# Minibinder design against a flavodoxin-like domain-containing protein from Bacillota

Target sequence: MKVQIVYSSLSGCTRRLAEGIFDALTVDAKELYDLAAGTPELDGDAVLLGYWVDKGGPDAAMKAFMETIENKNVGVFCTLAYWADSAHAHNALAAGVALVKEKNRVLGGYVCNGAMSQAMIDRFRANGTSGPHSASPANEARWALMKNHPTAAEIALGAERFNERLGLLQALTAQGLEYPAIHI

Starting binder sequence: DEDEESEDEDAVRVRVYAELKKRYGPDAVFPVMILGDDGNAYRPVLESPELQRDKAELRRRFRQ

Predicted structure:
């Protein structure tokens, strides 16, 4: 089985997650692409698409790439500088899935934390200390707590998830069965 | 905005996760989210039962 990983990263957090998943994948053949270096041709049995969260969903570069993908087995992953068990994290993952589910098979999805970029911190600080897009005390504290994210544990969980999903794809393909469609 | 958690709840989370990092180490404790095994729902990945209990206790403590 050949698997391609394509990522779009602002501050390096999504890149670190993608690199860690790549290193830990146990498939026969694997390739890693930075979308900023050019749009790869997809010829693998599956593709994993990694994005940073911008405006509640995939960043613009990954969104545009996702919209071109058809008839593939697709996994999605992202990092965000907000709590990964929140409604915001759910919506950010759902937005990525929504871009690919109608024309493709969705293998799985994964979200973990990543550090807030310094550029985004500076923008929030320019908005003052009150409000959701400001340098409020809670926001500053969250950014500090997430500074070294994704952690090795978060990367390992992402890799474990996709190894299990790709193992299922391989088993179903060997039996001539289709991967199940999702309904949400 | 309308789908974001309240600033009070975010502050509680900050205090909870700061304490959990202190107890378990800086790399040990943050939630993740996956697309569920049935492919029909998104679910947080739960930590060990011990971590879940500590997290619930801390949330109660910091909400007063």
């Amino acid at each position: 089985m050949k698997v391609q990983i394509v990522y779009s990263s602002l501050s390096g957090c999504t890149r670190r997650l993608a690199e860690g998943i790549f290193d830990a994948l146990t498939v026969d053949a694997k390739e890693l692409y930075d979308l900023a270096a050019g749009t790869p041709e997809l010829d693998g049995d599956a593709v994993l698409l990694g994005y940073w969260v911008d405006k509640g969903g995939p960043d613009a570069a990954m969104k545009a790439f996702m919209e071109t993908i058809e008839n593939k087995n697709v996994g999605v992953f992202c990092t965000l500088a907000y709590w990964a068990d929140s409604a915001h994290a759910h919506n950010a993952l759902a937005a990525g899935v929504a871009l690919v589910k109608e024309k493709n098979r969705v293998l799985g999805g994964y979200v973990c934390n990543g550090a807030m970029s310094q550029a985004m911190i500076d923008r929030f600080r320019a908005n003052g200390t009150s409000g959701p897009h400001s340098a409020s005390p809670a926001n500053e504290a969250r950014w500090a707590l997430m500074k070294n994210h994704p952690t090795a544990a978060e990367i390992a969980l992402g890799a474990e998830r996709f190894n299990e999903r790709l193992g299922l794809l391989q088993a179903l393909t060997a039996q001539g069965l289709e991967y199940p469609a999702i309904h949400i | 905005d309308e789908d974001e958690e309240s600033e009070d709840e975010d502050a509680v989370r900050v205090r909870v996760y700061a304490e959990l990092k202190k107890r378990y180490g800086p790399d040990a404790v943050f939630p993740v989210m996956i697309l569920g095994d049935d492919g029909n729902a998104y679910r947080p990945v739960l930590e060990s039962p011990e971590l879940q209990r500590d997290k619930a206790e801390l949330r109660r403590r910091f909400r007063q």

All structures and effects on binding described here come from computation, not measurement.

## Step 1: Glu5Gln/Asn40Ser

The binder substitutions Glu5Gln/Asn40Ser reduce predicted binding relative to the starting design. Loop residue Glu5 only grazes the target's Tyr82, Ser86 and Ala87, and neutral Gln5 makes no lasting contact. Position 40, in the second strand, has none before or after. Binder Met33 loses target Ala84, but these small changes do not clearly explain the result.

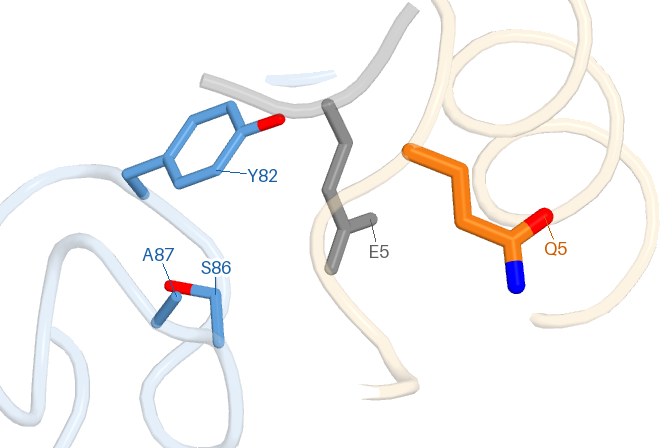
Glu5Gln near target Tyr82, Ser86 and Ala87, with the old side chain gray, the new one orange and target residues blue. These views use one predicted model apiece and draw its polar contacts as dashes; the text follows the consensus of the predictions, so the two can differ.

## Step 2: Ala18Met/Lys21Arg

Ala18Met/Lys21Arg, in the binder's first helix, is inferior to the starting design by the score. The longer Met18 rests against target Leu145, which alanine hardly reaches. However, Lys21 lies along Leu145 and hydrogen-bonds to its backbone and to target His149, whereas Arg21 merely brushes Leu145. Binder Asp10 also loses its salt bridge to target Arg142. The polar losses may outweigh the added hydrophobic contact.

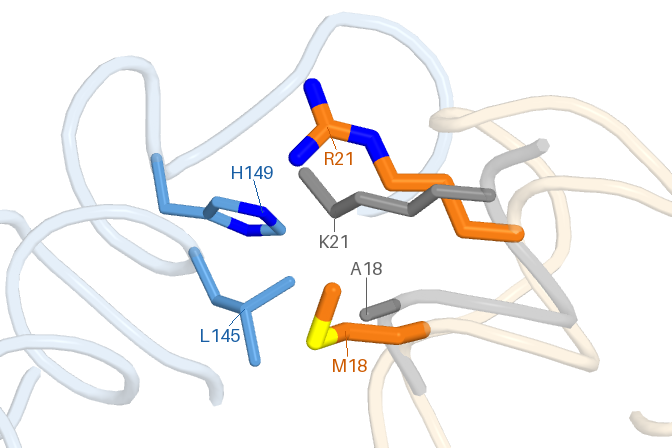
Ala18Met and Lys21Arg with target Leu145 and His149.

## Step 3: Lys21Arg/Phe30Tyr

With Lys21Arg/Phe30Tyr, predicted binding falls below that of the starting design. Arg21 again lacks lysine's hydrogen bonds. Phe30, in a binder loop, nestles among target Trp83, Leu145, Met146 and His149, while Tyr30 keeps only His149 and adds Glu154. The hydroxyl may suit this largely nonpolar pocket poorly, though either substitution could be responsible.

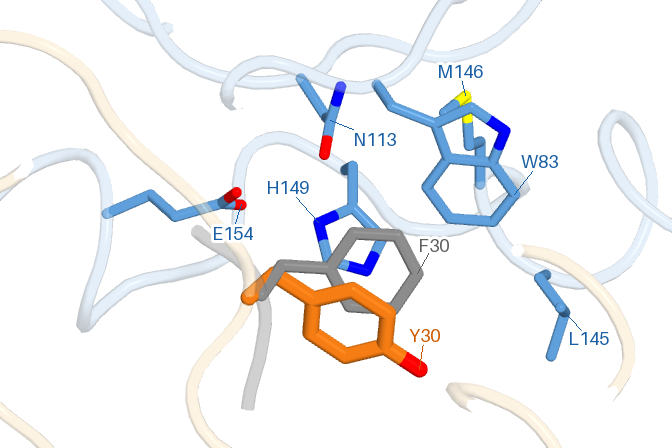
Phe30Tyr with target Trp83, Leu145, Met146, His149 and Glu154.

## Step 4: Lys21Gln/Leu35Thr

Lys21Gln/Leu35Thr is expected to reduce affinity compared with the starting design. Gln21 makes only glancing contact with target Leu145 and His149. In the binder's first strand, Thr35 keeps the backbone hydrogen bonds to target Gly109 and Arg161, adds another bond to Gly109 and touches Ile184. It loses leucine's close fit over target Gly108 and Gly109, a flat surface that a larger hydrophobic side chain may cover better.

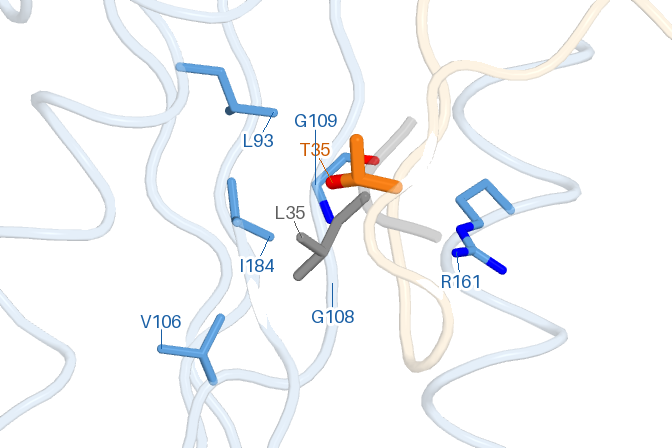
Leu35Thr with target Gly108, Gly109, Arg161 and Ile184.

## Step 5: Lys21Met/Asp27Glu

Lys21Met/Asp27Glu improves predicted binding and becomes the best design so far. Met21 gives up lysine's hydrogen bonds but stays against target Leu145, so those bonds appear dispensable. A flexible, uncharged chain may suit the leucine without the cost of shielding a charge from water. Loop residue Asp27 skims target Thr151 and Ala153, and Glu27 has no persistent contact. Binder Pro31 gains target Trp83, while Val14 and Met33 lose some contacts. Neither substitution can be credited alone, and both are carried forward.

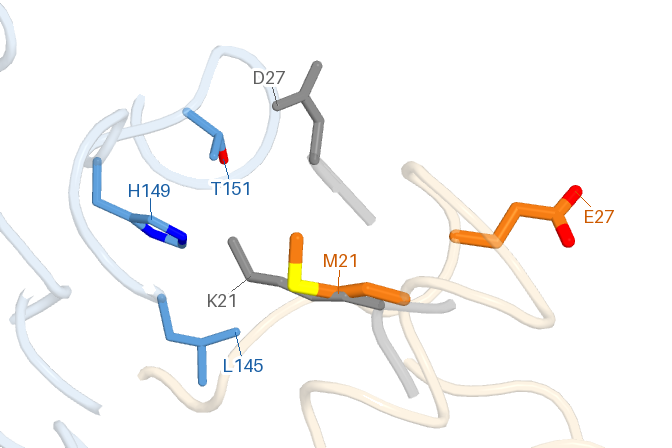
Lys21Met and Asp27Glu with target Leu145, His149 and Thr151.

## Step 6: Val14Thr/Met21Tyr

By the score, Val14Thr/Met21Tyr is inferior to the best design so far. Thr14, in the first helix, keeps valine's contacts with target Ala141 and Arg142 and adds a hydrogen bond to Trp83. Tyr21 retains target Leu145 and bonds to His149. Meanwhile binder Asp10 trades its hydrogen bond from target Trp83 to Tyr82, and binder Phe30 loses Trp83 and Leu145. The new bonds may come at the expense of these neighbors.

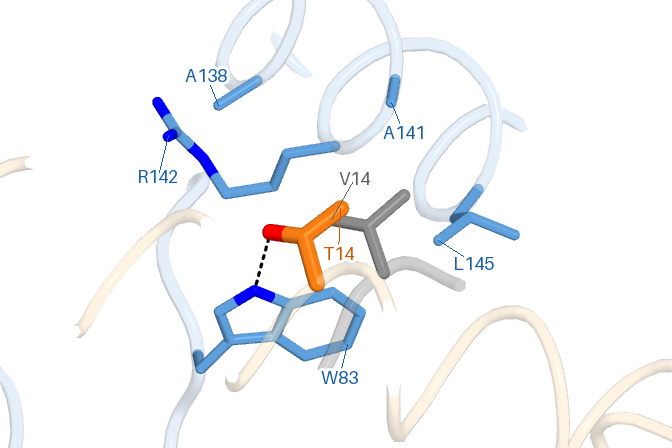
Val14Thr with target Trp83, Ala141 and Arg142.

## Step 7: Phe30Val/Asp37Pro

Phe30Val/Asp37Pro sharply reduces predicted binding against the best design so far. The binder can no longer be placed reliably, so its new contacts are unknown. Valine is probably too small for the pocket that Phe30 fills. Proline cannot supply loop residue Asp37's salt bridge to target Arg165 or its hydrogen bond to Tyr179, and it constrains the backbone. Either change could be at fault.

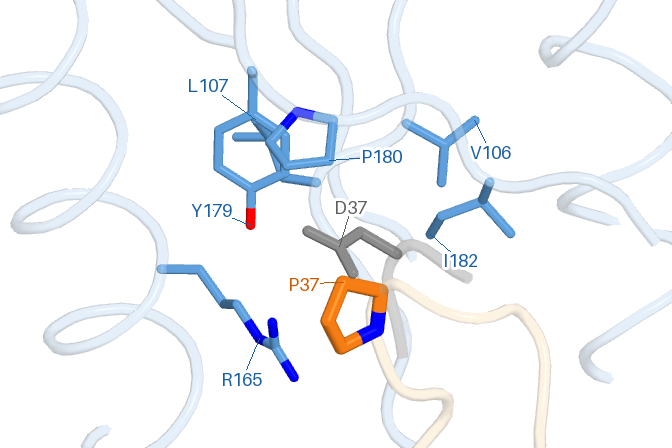
Asp37Pro with target Arg165 and Tyr179.

## Step 8: Asp10Glu/Met21Tyr

Asp10Glu/Met21Tyr is expected to lower affinity relative to the best design so far. Glu10, in the first helix, preserves the hydrogen bond to target Trp83 and the salt bridge to Arg142, and also bonds to Tyr82. Tyr21 contacts target Leu145, as methionine does. Binder Val14 loses target Arg142 and binder Phe30 loses Met146, suggesting that the larger side chains disturb the surrounding fit.

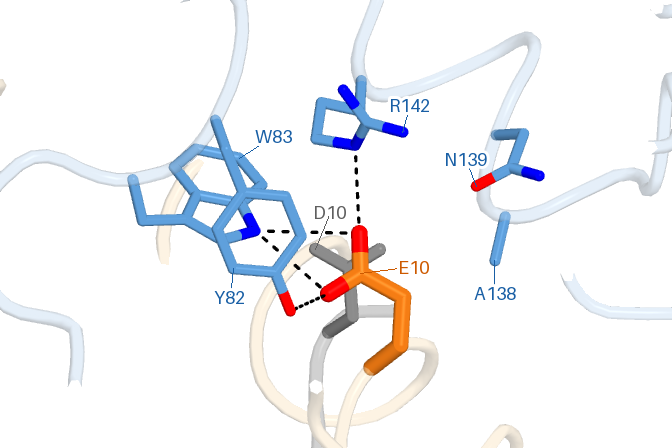
Asp10Glu with target Tyr82, Trp83 and Arg142.

## Step 9: Met21Tyr/Glu47Arg

Met21Tyr/Glu47Arg scores as far inferior to the best design so far. Tyr21 still meets target Leu145, and the charge reversal gives loop position 47, previously without stable contact, a salt bridge to target Glu160. But the binder shifts: its Ala41 leaves target His90, and its Arg43 loses a hydrogen bond to the backbone of target Asp85. The new bridge seems not to compensate for this displacement.

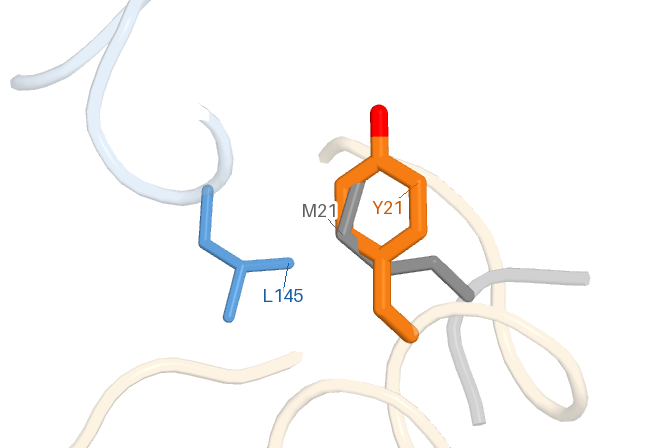
Met21Tyr with target Leu145.

## Step 10: Val14Thr/Tyr42Phe

Predicted binding is reduced by Val14Thr/Tyr42Phe compared with the best design so far. In the second strand, Tyr42 has no lasting contact, whereas Phe42 lies against target His90, Leu93, Ala94, Val97 and Ile184. Thr14 exchanges target Arg142 for Trp83, and binder Asp10 loses its bonds to both while gaining Tyr82. That disruption may cost more than the new hydrophobic contact provides.

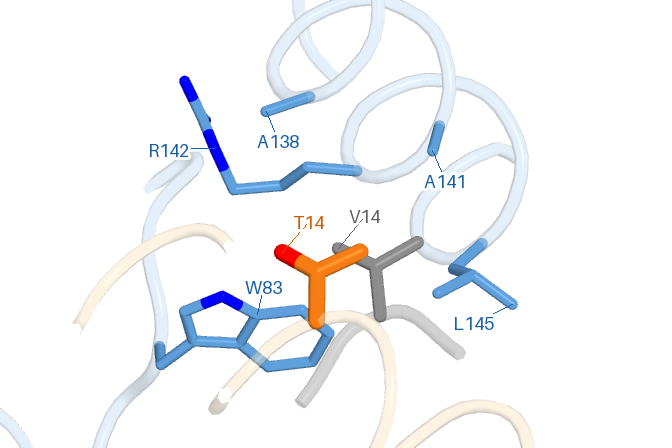
Val14Thr with target Trp83, Ala141 and Arg142.

## Step 11: Asp10Glu/Val14Thr

Asp10Glu/Val14Thr is expected to reduce affinity greatly from the best design so far. Glu10 keeps the salt bridge to target Arg142 and touches Tyr82, but lacks the hydrogen bond to Trp83. Thr14 again swaps target Arg142 for Trp83. In every Thr14 variant, position 10 loses its Trp83 bond, hinting that a hydroxyl one helical turn away interferes. The contacts do not account for the size of the drop.

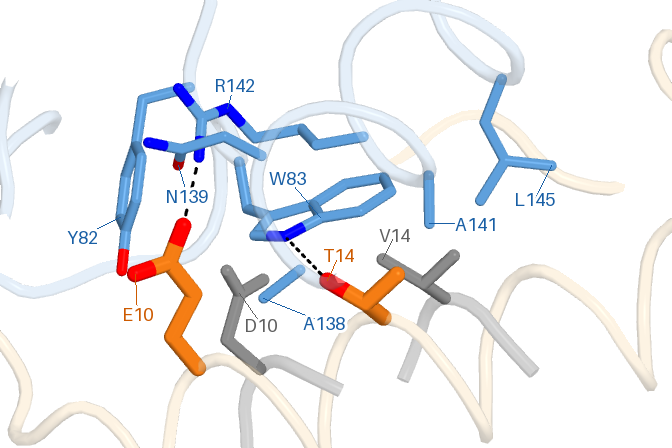
Asp10Glu and Val14Thr with target Tyr82, Trp83, Ala141 and Arg142.

## Step 12: Glu4Asn/Ala41Tyr

Glu4Asn/Ala41Tyr is superior by the score to the best design so far and replaces it. In the second strand, Ala41 reaches only target His90, while the tyrosine ring spans His90, Leu93 and Ala94 on a target helix. Loop residue Asn4 has less contact with target His88 than Glu4 has. Binder Met33 regains target Ala84 and Asp85, although binder Val32 loses Leu157. Wider coverage of the helix is a plausible cause, but Tyr41 is not tested alone. Both substitutions are kept.

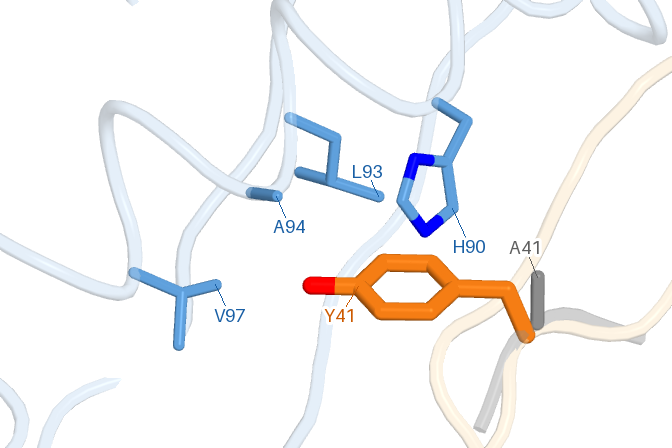
Ala41Tyr with target His90, Leu93, Ala94 and Val97.

## Step 13: Tyr42Phe/Glu47Arg

Tyr42Phe/Glu47Arg reduces predicted binding relative to the best design so far. With Tyr41 present, Phe42 settles on target Ala84 and Asp85 instead of the helix. Binder Met33 loses those same residues, so the ring may simply displace an existing contact. Neither glutamate nor arginine at position 47 holds a target partner here.

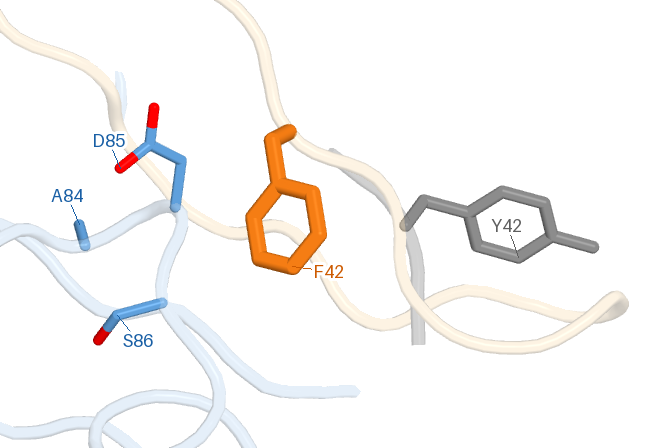
Tyr42Phe with target Ala84, Asp85 and Ser86, the old binder overlaid on the new pose.

## Step 14: Phe30Thr/Tyr42Phe

For Phe30Thr/Tyr42Phe, predicted binding is far weaker than for the best design so far. Thr30 keeps target His149 and hydrogen-bonds to Glu154, but abandons Trp83, Asn113, Leu145 and Met146. Phe42 gains only target Asp85, and binder Asp10 loses its bonds to target Trp83 and Arg142. A poorly filled pocket is a likely contributor, as with Val30.

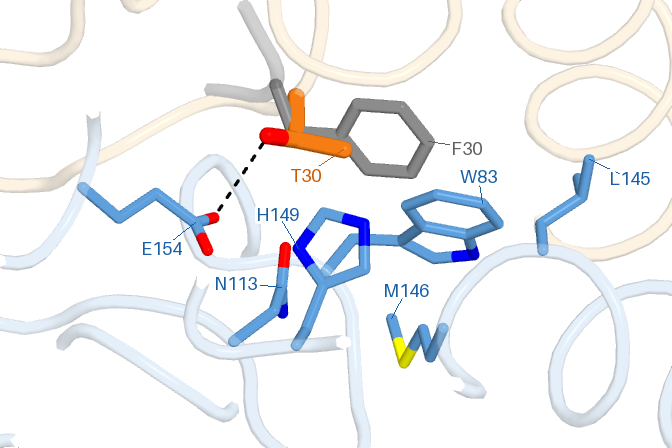
Phe30Thr with target Trp83, Asn113, Leu145, Met146, His149 and Glu154.

## Step 15: Asp10Glu/Met21Tyr

Applied to the current best design so far, Asp10Glu/Met21Tyr is expected to reduce affinity severely. Beforehand, Asp10 bonds to target Trp83 and Arg142, and Met21 only lightly touches target Leu145. Afterward, no dependable binding geometry emerges, so contacts cannot explain why the pair fares worse than in step 8.

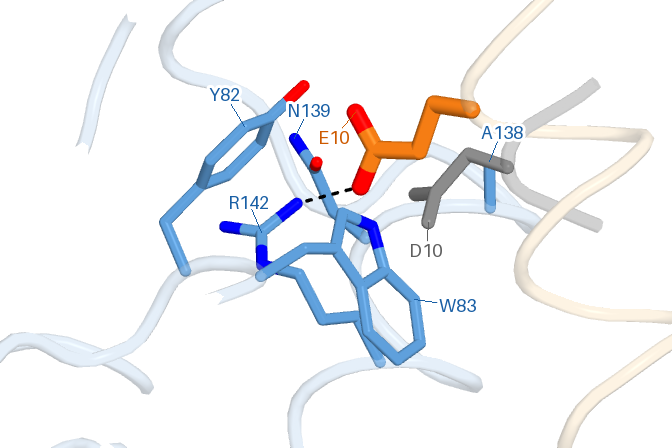
Asp10Glu with target Tyr82, Trp83 and Arg142.

## Final design: Glu4Asn/Lys21Met/Asp27Glu/Ala41Tyr

The best design overall comes from step 12. It has a confidently modelled interface and improved predicted binding over the start.

Final binder sequence: DEDNESEDEDAVRVRVYAELMKRYGPEAVFPVMILGDDGNYYRPVLESPELQRDKAELRRRFRQ

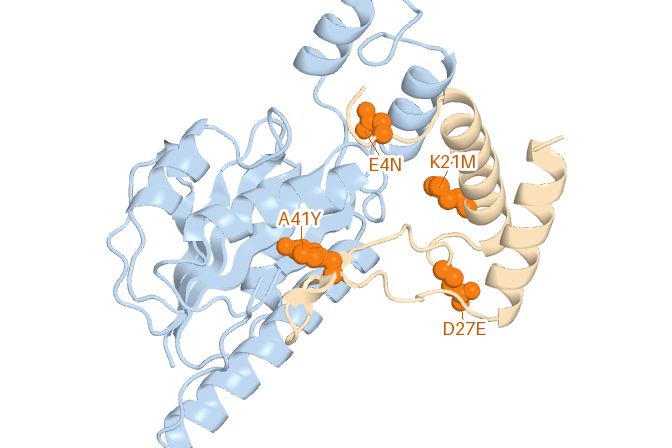
The final complex, with the target pale blue, the binder pale orange and side chains that differ from the start as orange spheres.

## What the predictions favor

Around target Trp83, the predictions favor a short acid at binder position 10, bonded to Trp83 and Arg142, and nonpolar valine at 14. Binder Arg13 and Tyr17 also contact Trp83, with Arg13 bridging to target Asp85. Position 30 favors phenylalanine in the pocket formed by target Trp83, Leu145, Met146 and His149. Methionine is preferred at 21, near target Leu145.

Binder Met33 and Leu35 pair through their backbones with target Val111 and Gly109, and supply hydrophobic cover. An acid at 37 meets target Arg165, and an aromatic ring at 41 covers target His90, Leu93 and Ala94.

Since substitutions come in pairs, individual preferences remain inferences. The predictions argue against smaller or hydroxyl-bearing residues at 30, threonine at 14, glutamate at 10, tyrosine or arginine at 21, phenylalanine at 42 and arginine at 47. Above all, they discourage adding contacts at the expense of those already made around target Trp83 and Arg142.